Researcher: The target is subunit B of an archaeal glutamine-hydrolyzing GMP synthase, possibly just one domain: MPPMSVNDKMRSISEALKERDSALVAFSGGVDSSVLAALAYRALGNYAIAVTADSPTLAPGELECAKEVAKEIGIEHIIITYDELDEPEFAKNPVERCYYCKKGLVRELKKIAEKCGINTIIEGTNLSDLKGHRPGHRAVTEGGVYNPFVEFGVTKEEIREMARELGLSVADKPSMACLSSRIPYGQAITHEALGRVGKAEAYLQSLGFNVVRVRDHNGIARIEIMPDEMARFLGMREAVASRLKSFGFSYVTLDLMGFRSGSMDEILPENITKH

The starting design is a 94-residue minibinder: GEREMRELRRLASQVAEKHQEVVDQGDLEKIAKIFALKRAFRLARRGEVGWDEVERALEIILEDVEAELNSDASYELARLIREFIRKVREYMRQ

Where does it sit?

Modeller: Mainly through its second helix, it covers a hydrophobic patch formed by target Y47, I49, I78, C116 and I118, bordered by target D21, N46, E76 and K115. Every structure and change in binding described here is computed, not measured.

Researcher: The first mutant has A to F at position 12, in helix 1, and I to L at position 31, in helix 2. What happens?

Modeller: Binder A12 has no stable contact, and I31 rests against target I78. Predicted affinity rises, so both edits enter the running best. F12 reaches target N46 and Y47, while L31 adds target C116. Binder A16 also meets target N46, though binder Q25 loses a hydrogen bond. Extra buried surface probably helps, but neither edit can be credited alone.

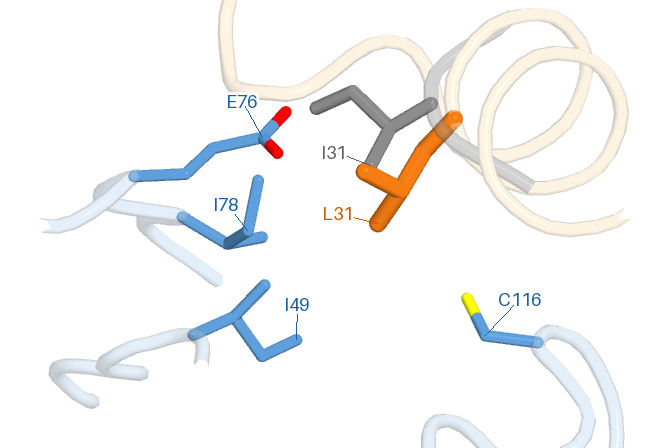
I to L at position 31, with the old side chain gray, the new one orange, and target I49, E76, I78 and C116 blue. In every panel, a dashed line is a polar contact in that particular model; the discussion ignores those that don't recur across predictions.

Researcher: What about L to W at position 28 with A to Y at position 32?

Modeller: Both original helix 2 residues lie against target K115. The mutant is a far poorer predicted binder. No reliable pose emerges, so crowding by the two large rings is only a guess.

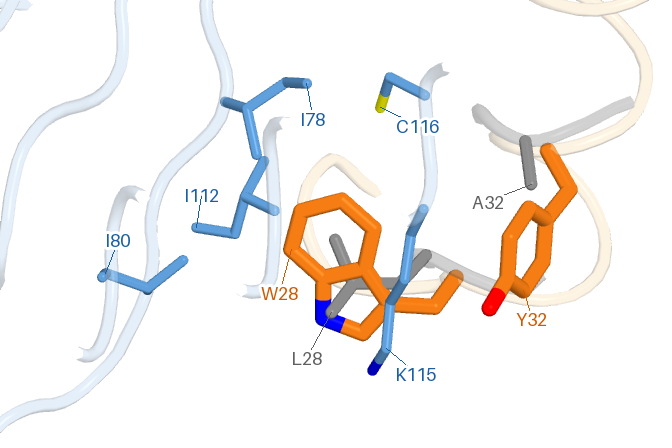
L to W at position 28 and A to Y at position 32, with target I112, K115 and C116.

Researcher: And Q to W at position 25 with R to G at position 39?

Modeller: Q25, in a binder loop, touches target H77; R39, in helix 2, hydrogen-bonds to the backbone of target C116. Predicted affinity falls steeply. There is no dependable pose to interpret, though glycine cannot make that side-chain bond and may loosen the helix.

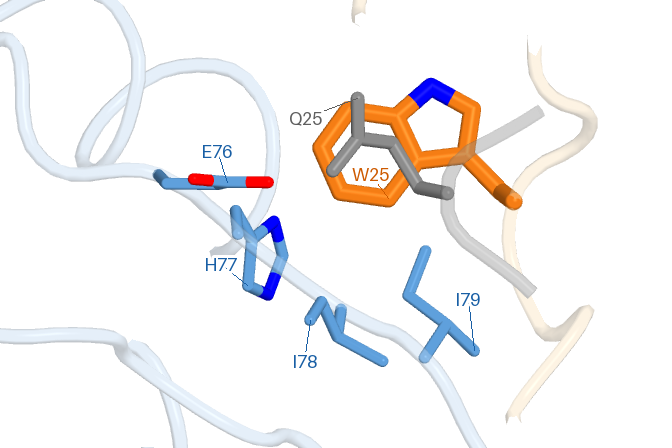
Q to W at position 25, with target E76, H77, I78 and I79.

Researcher: How does E to K at position 17 with R to M at position 42 fare?

Modeller: E17, in helix 1, has no lasting contact. R42, in helix 2, touches target D21 and Y47, forming a salt bridge and a hydrogen bond with D21. Predicted affinity is much higher, and both edits join the running best. M42 keeps the packing without those polar bonds, K17 grazes target Y41, and binder A16 eases off target N46. Methionine may suit the tyrosine ring, or the charge reversal may help; the contacts don't explain so large a gain.

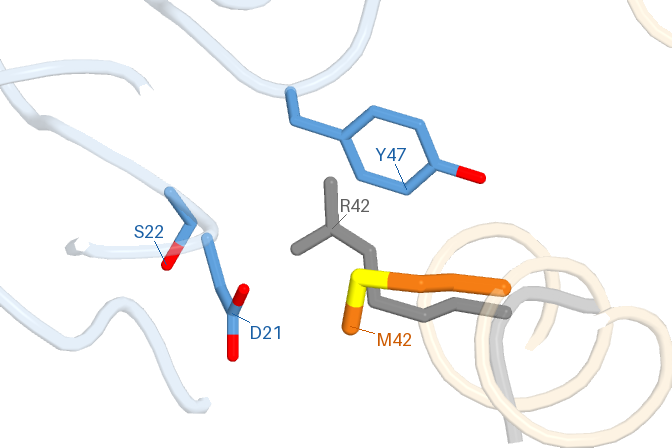
R to M at position 42, with target D21, S22 and Y47.

Researcher: What does E to Y at position 29 do?

Modeller: E29, in helix 2, forms a salt bridge with target K115. Predicted affinity falls. The tyrosine finds no steady partner, so the lost charge pair is the likely cost.

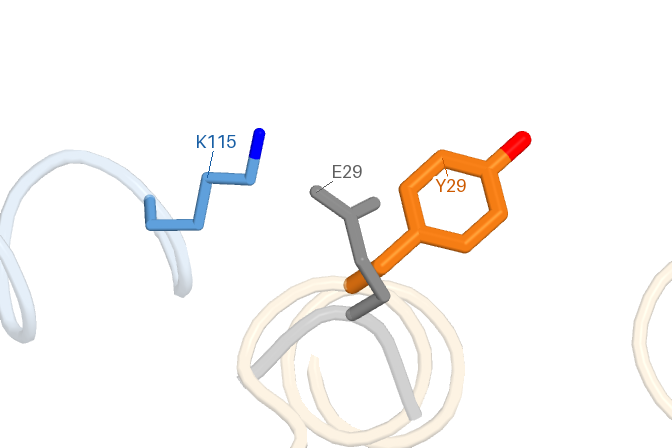
E to Y at position 29, with target K115.

Researcher: And F to L at position 12 with A to F at position 16?

Modeller: In helix 1, F12 lies against target N46 and Y47, while A16 just brushes that asparagine. Predicted affinity is far lower. The binder cannot be placed with confidence; perhaps one edit removes useful aromatic packing while the other adds too much bulk.

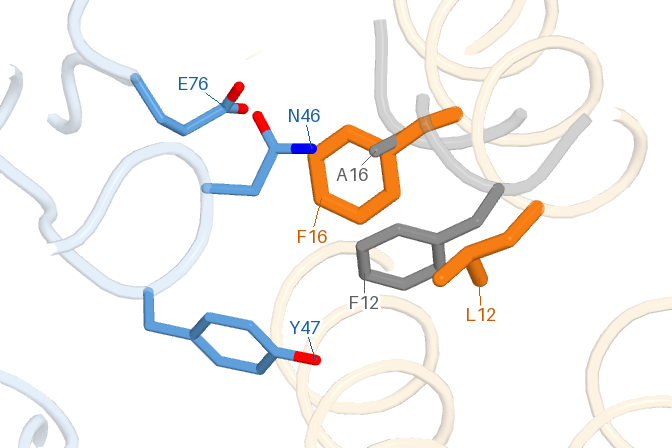
F to L at position 12 and A to F at position 16, with target N46, Y47 and E76.

Researcher: What about G to I at position 26?

Modeller: This loop glycine scarcely reaches target I79. The mutant is a poorer predicted binder. Isoleucine only skims target I79 and I80, and its branched side chain may strain a turn that suits glycine.

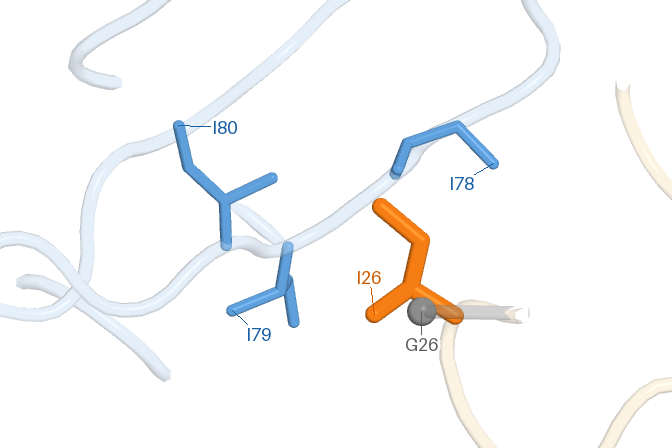
G to I at position 26, with target I78, I79 and I80.

Researcher: Suppose Q to F at position 25 comes with F to Y at position 35?

Modeller: Q25 lightly touches target H77 through I79, and F35, in helix 2, sits on target I49, C116 and I118. Predicted affinity is about the same, so the running best stands. F25 lies against target H77 and I78. Y35 keeps the ring's packing and hydrogen-bonds to target E76, while binder L31 shifts from target I78 to I49. The new bond may only repay the cost of stripping water from the hydroxyl.

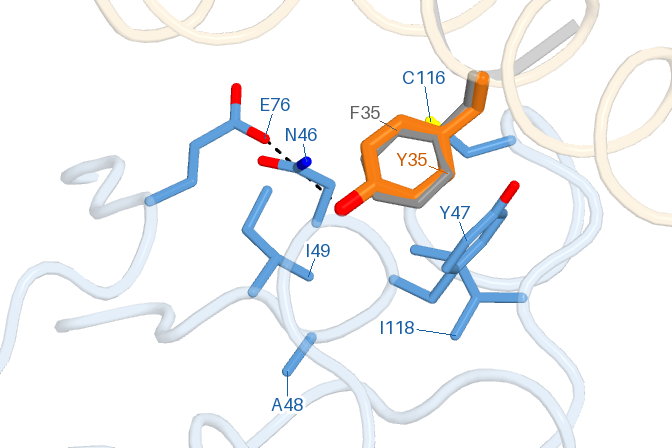
F to Y at position 35, with target I49, E76, C116 and I118.

Researcher: And F to W at position 35?

Modeller: Again, F35 sits on target I49, C116 and I118. Predicted affinity rises sharply, making this the running best. Tryptophan keeps those partners, extends to target S22, Y47 and A48, and hydrogen-bonds to target E76. Binder S13 gains a hydrogen bond to target N46, as do binder K17 and Q25 to the backbones of target G74 and H77, respectively. The larger ring probably fills the patch better, offering its NH to the polar rim.

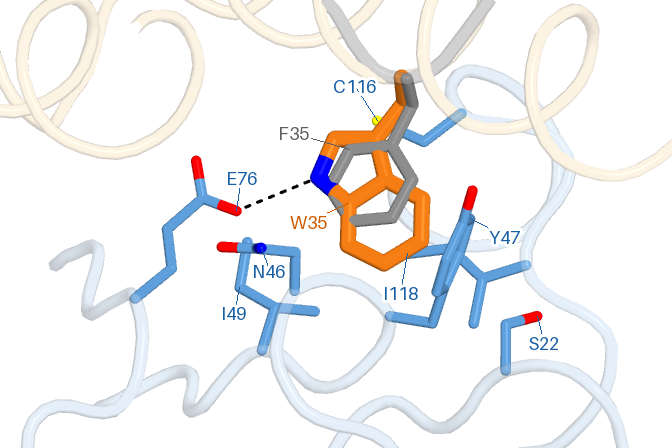
F to W at position 35, with target S22, Y47, I49, E76, C116 and I118.

Researcher: What follows from L to A at position 28 with E to P at position 29?

Modeller: L28 leans on target K115, and E29 pairs with its charge. This is a much poorer predicted binder. A28 still touches the lysine, but the salt bridge disappears, along with binder K17's hydrogen bond to target Y41 and binder W35's contact with target S22. Smaller packing surface and proline's backbone constraints may compound the lost bridge.

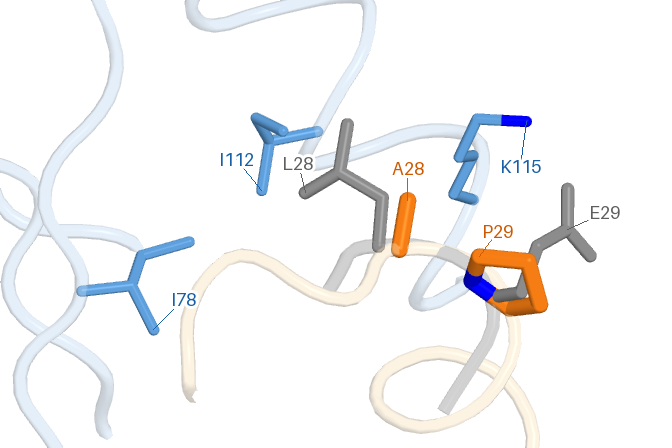
L to A at position 28 and E to P at position 29, with target I78, I112 and K115.

Researcher: How about S to D at position 13 with Q to E at position 25?

Modeller: S13, in helix 1, hydrogen-bonds to target N46, and Q25 to the backbone of target H77. Predicted affinity hardly moves, and neither edit is kept. D13 preserves its bond, while E25 instead touches target I79 and forms a salt bridge with target K67, apparently an even trade.

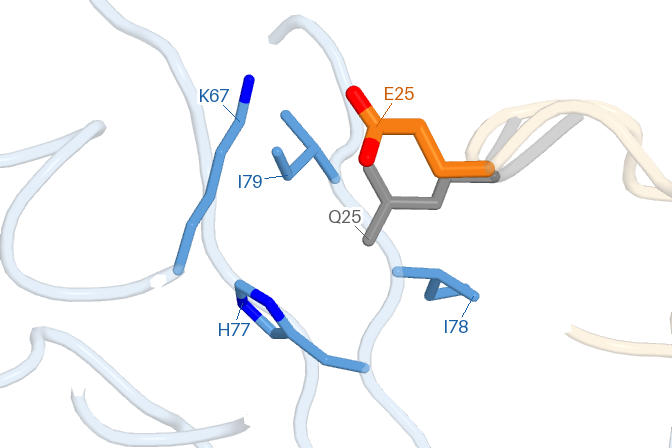
Q to E at position 25, with target K67, H77 and I79.

Researcher: And Q to M at position 25 with R to I at position 46?

Modeller: Q25 bonds to target H77's backbone; binder R46, in helix 2, forms a salt bridge with target D21. Predicted affinity falls a long way. The binder adopts a different pose, with M25 against target R160 and R164, and I46 against target E64. Losing polar anchors at both ends of the interface may explain the move.

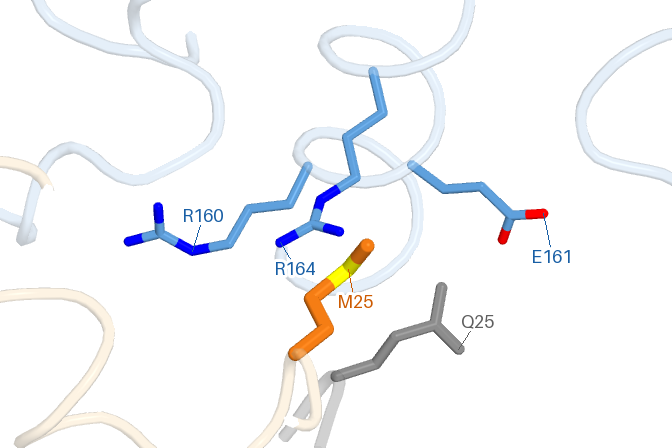
Q to M at position 25, with the old binder laid onto the new pose and target R160, E161 and R164.

Researcher: What does E to K at position 29 do?

Modeller: E29 pairs with target K115. Predicted affinity is much lower. The new lysine makes only glancing contact with K115. Repulsion probably replaces attraction, which would explain a larger loss than with neutral tyrosine.

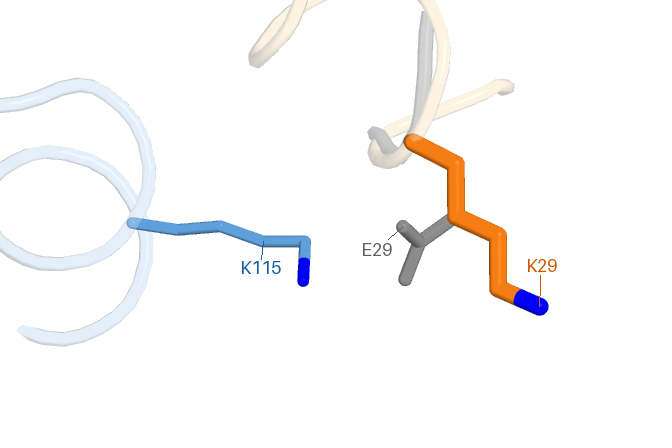
E to K at position 29, with target K115.

Researcher: What about Q to H at position 20 with L to E at position 28?

Modeller: Q20, in helix 1, rests on target E76, and L28 on target K115. The pair makes a far poorer predicted binder. Both contacts persist and H20 adds target H77, but E28 forms no salt bridge. Binder K17, L31 and W35 lose target G74, I49 and S22, respectively. A charge replacing leucine may unsettle the packing, though histidine could contribute.

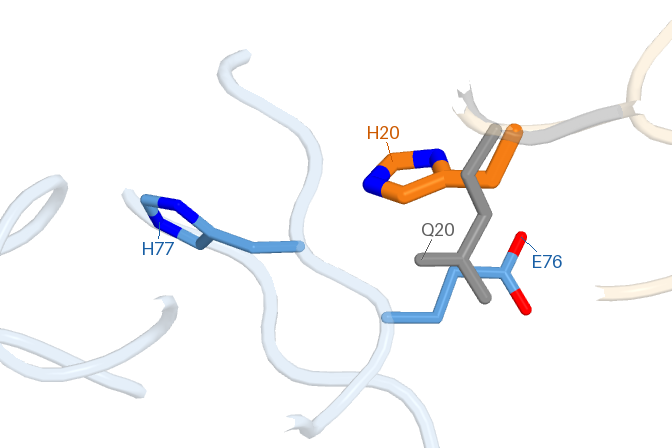
Q to H at position 20, with target E76 and H77.

Researcher: And A to V at position 16 with A to R at position 67?

Modeller: A16 touches target N46; A67, in helix 3, has no regular target partner. Predicted affinity is essentially unchanged, and the running best stays. V16 keeps the same contact and R67 gains none, suggesting room for modest growth at position 16.

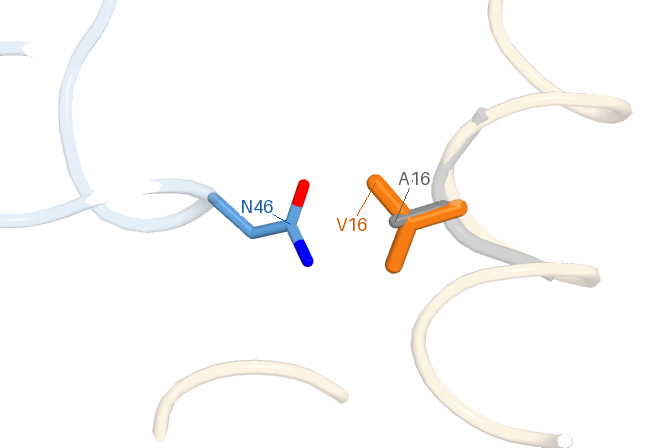
A to V at position 16, with target N46.

Researcher: How does Q to V at position 20 fare?

Modeller: Q20 lies against target E76. Predicted affinity stays about level, and the edit is not kept. Valine retains that contact, although binder K17 loses its hydrogen bonds to target Y41 and G74, and binder W35 loses target S22. Those interactions seem dispensable here.

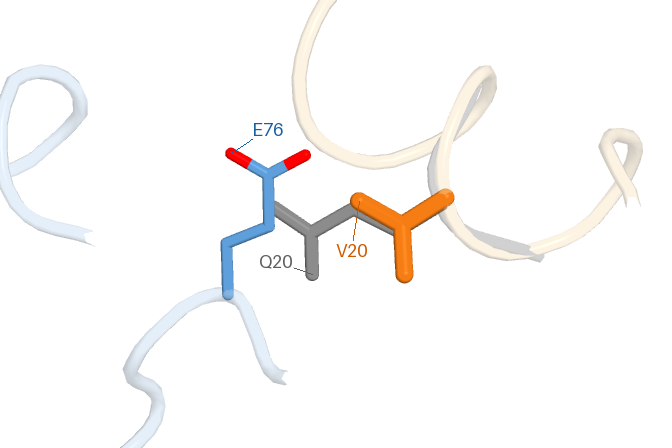
Q to V at position 20, with target E76.

Researcher: Which design is best overall?

Modeller: The one carrying A to F at position 12, E to K at position 17, I to L at position 31, F to W at position 35 and R to M at position 42. Its predicted affinity is far higher than the starting design's, and its interface is modelled with confidence.

Its sequence is: GEREMRELRRLFSQVAKKHQEVVDQGDLEKLAKIWALKRAFMLARRGEVGWDEVERALEIILEDVEAELNSDASYELARLIREFIRKVREYMRQ

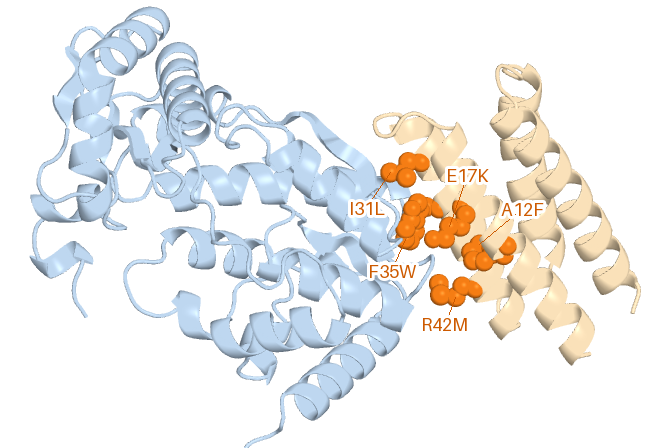
The final complex, with the target pale blue, the binder pale orange and side chains that differ from the start as orange spheres.

Researcher: What does this target want from a binder?

Modeller: Most clearly, the predictions favor tryptophan at binder position 35, covering the hydrophobic patch while hydrogen-bonding to target E76, and glutamate at 29, opposite target K115. Single edits support both, as well as glycine at loop position 26.

Less certainly, since the edits come in pairs, they favor nonpolar packing around that core: phenylalanine at 12 and methionine at 42 on target Y47, leucine at 31 on target I49, I78 and C116, and leucine at 28 with alanine at 32 on target K115. Lysine at 17 shares its evidence with methionine at 42. The best design also keeps salt bridges from binder R46 to target D21 and from binder K38, never varied, to target E76.

Binder positions 13, 16, 20 and 25 tolerate some substitutions, and extra contacts alone need not raise predicted affinity. The predictions disfavor removing or reversing the charge at 29 and placing isoleucine at 26. With the same doubt about paired edits, they also disfavor large rings at 16, 28 or 32, alanine or glutamate at 28, glycine at 39, and losing the arginine at 46.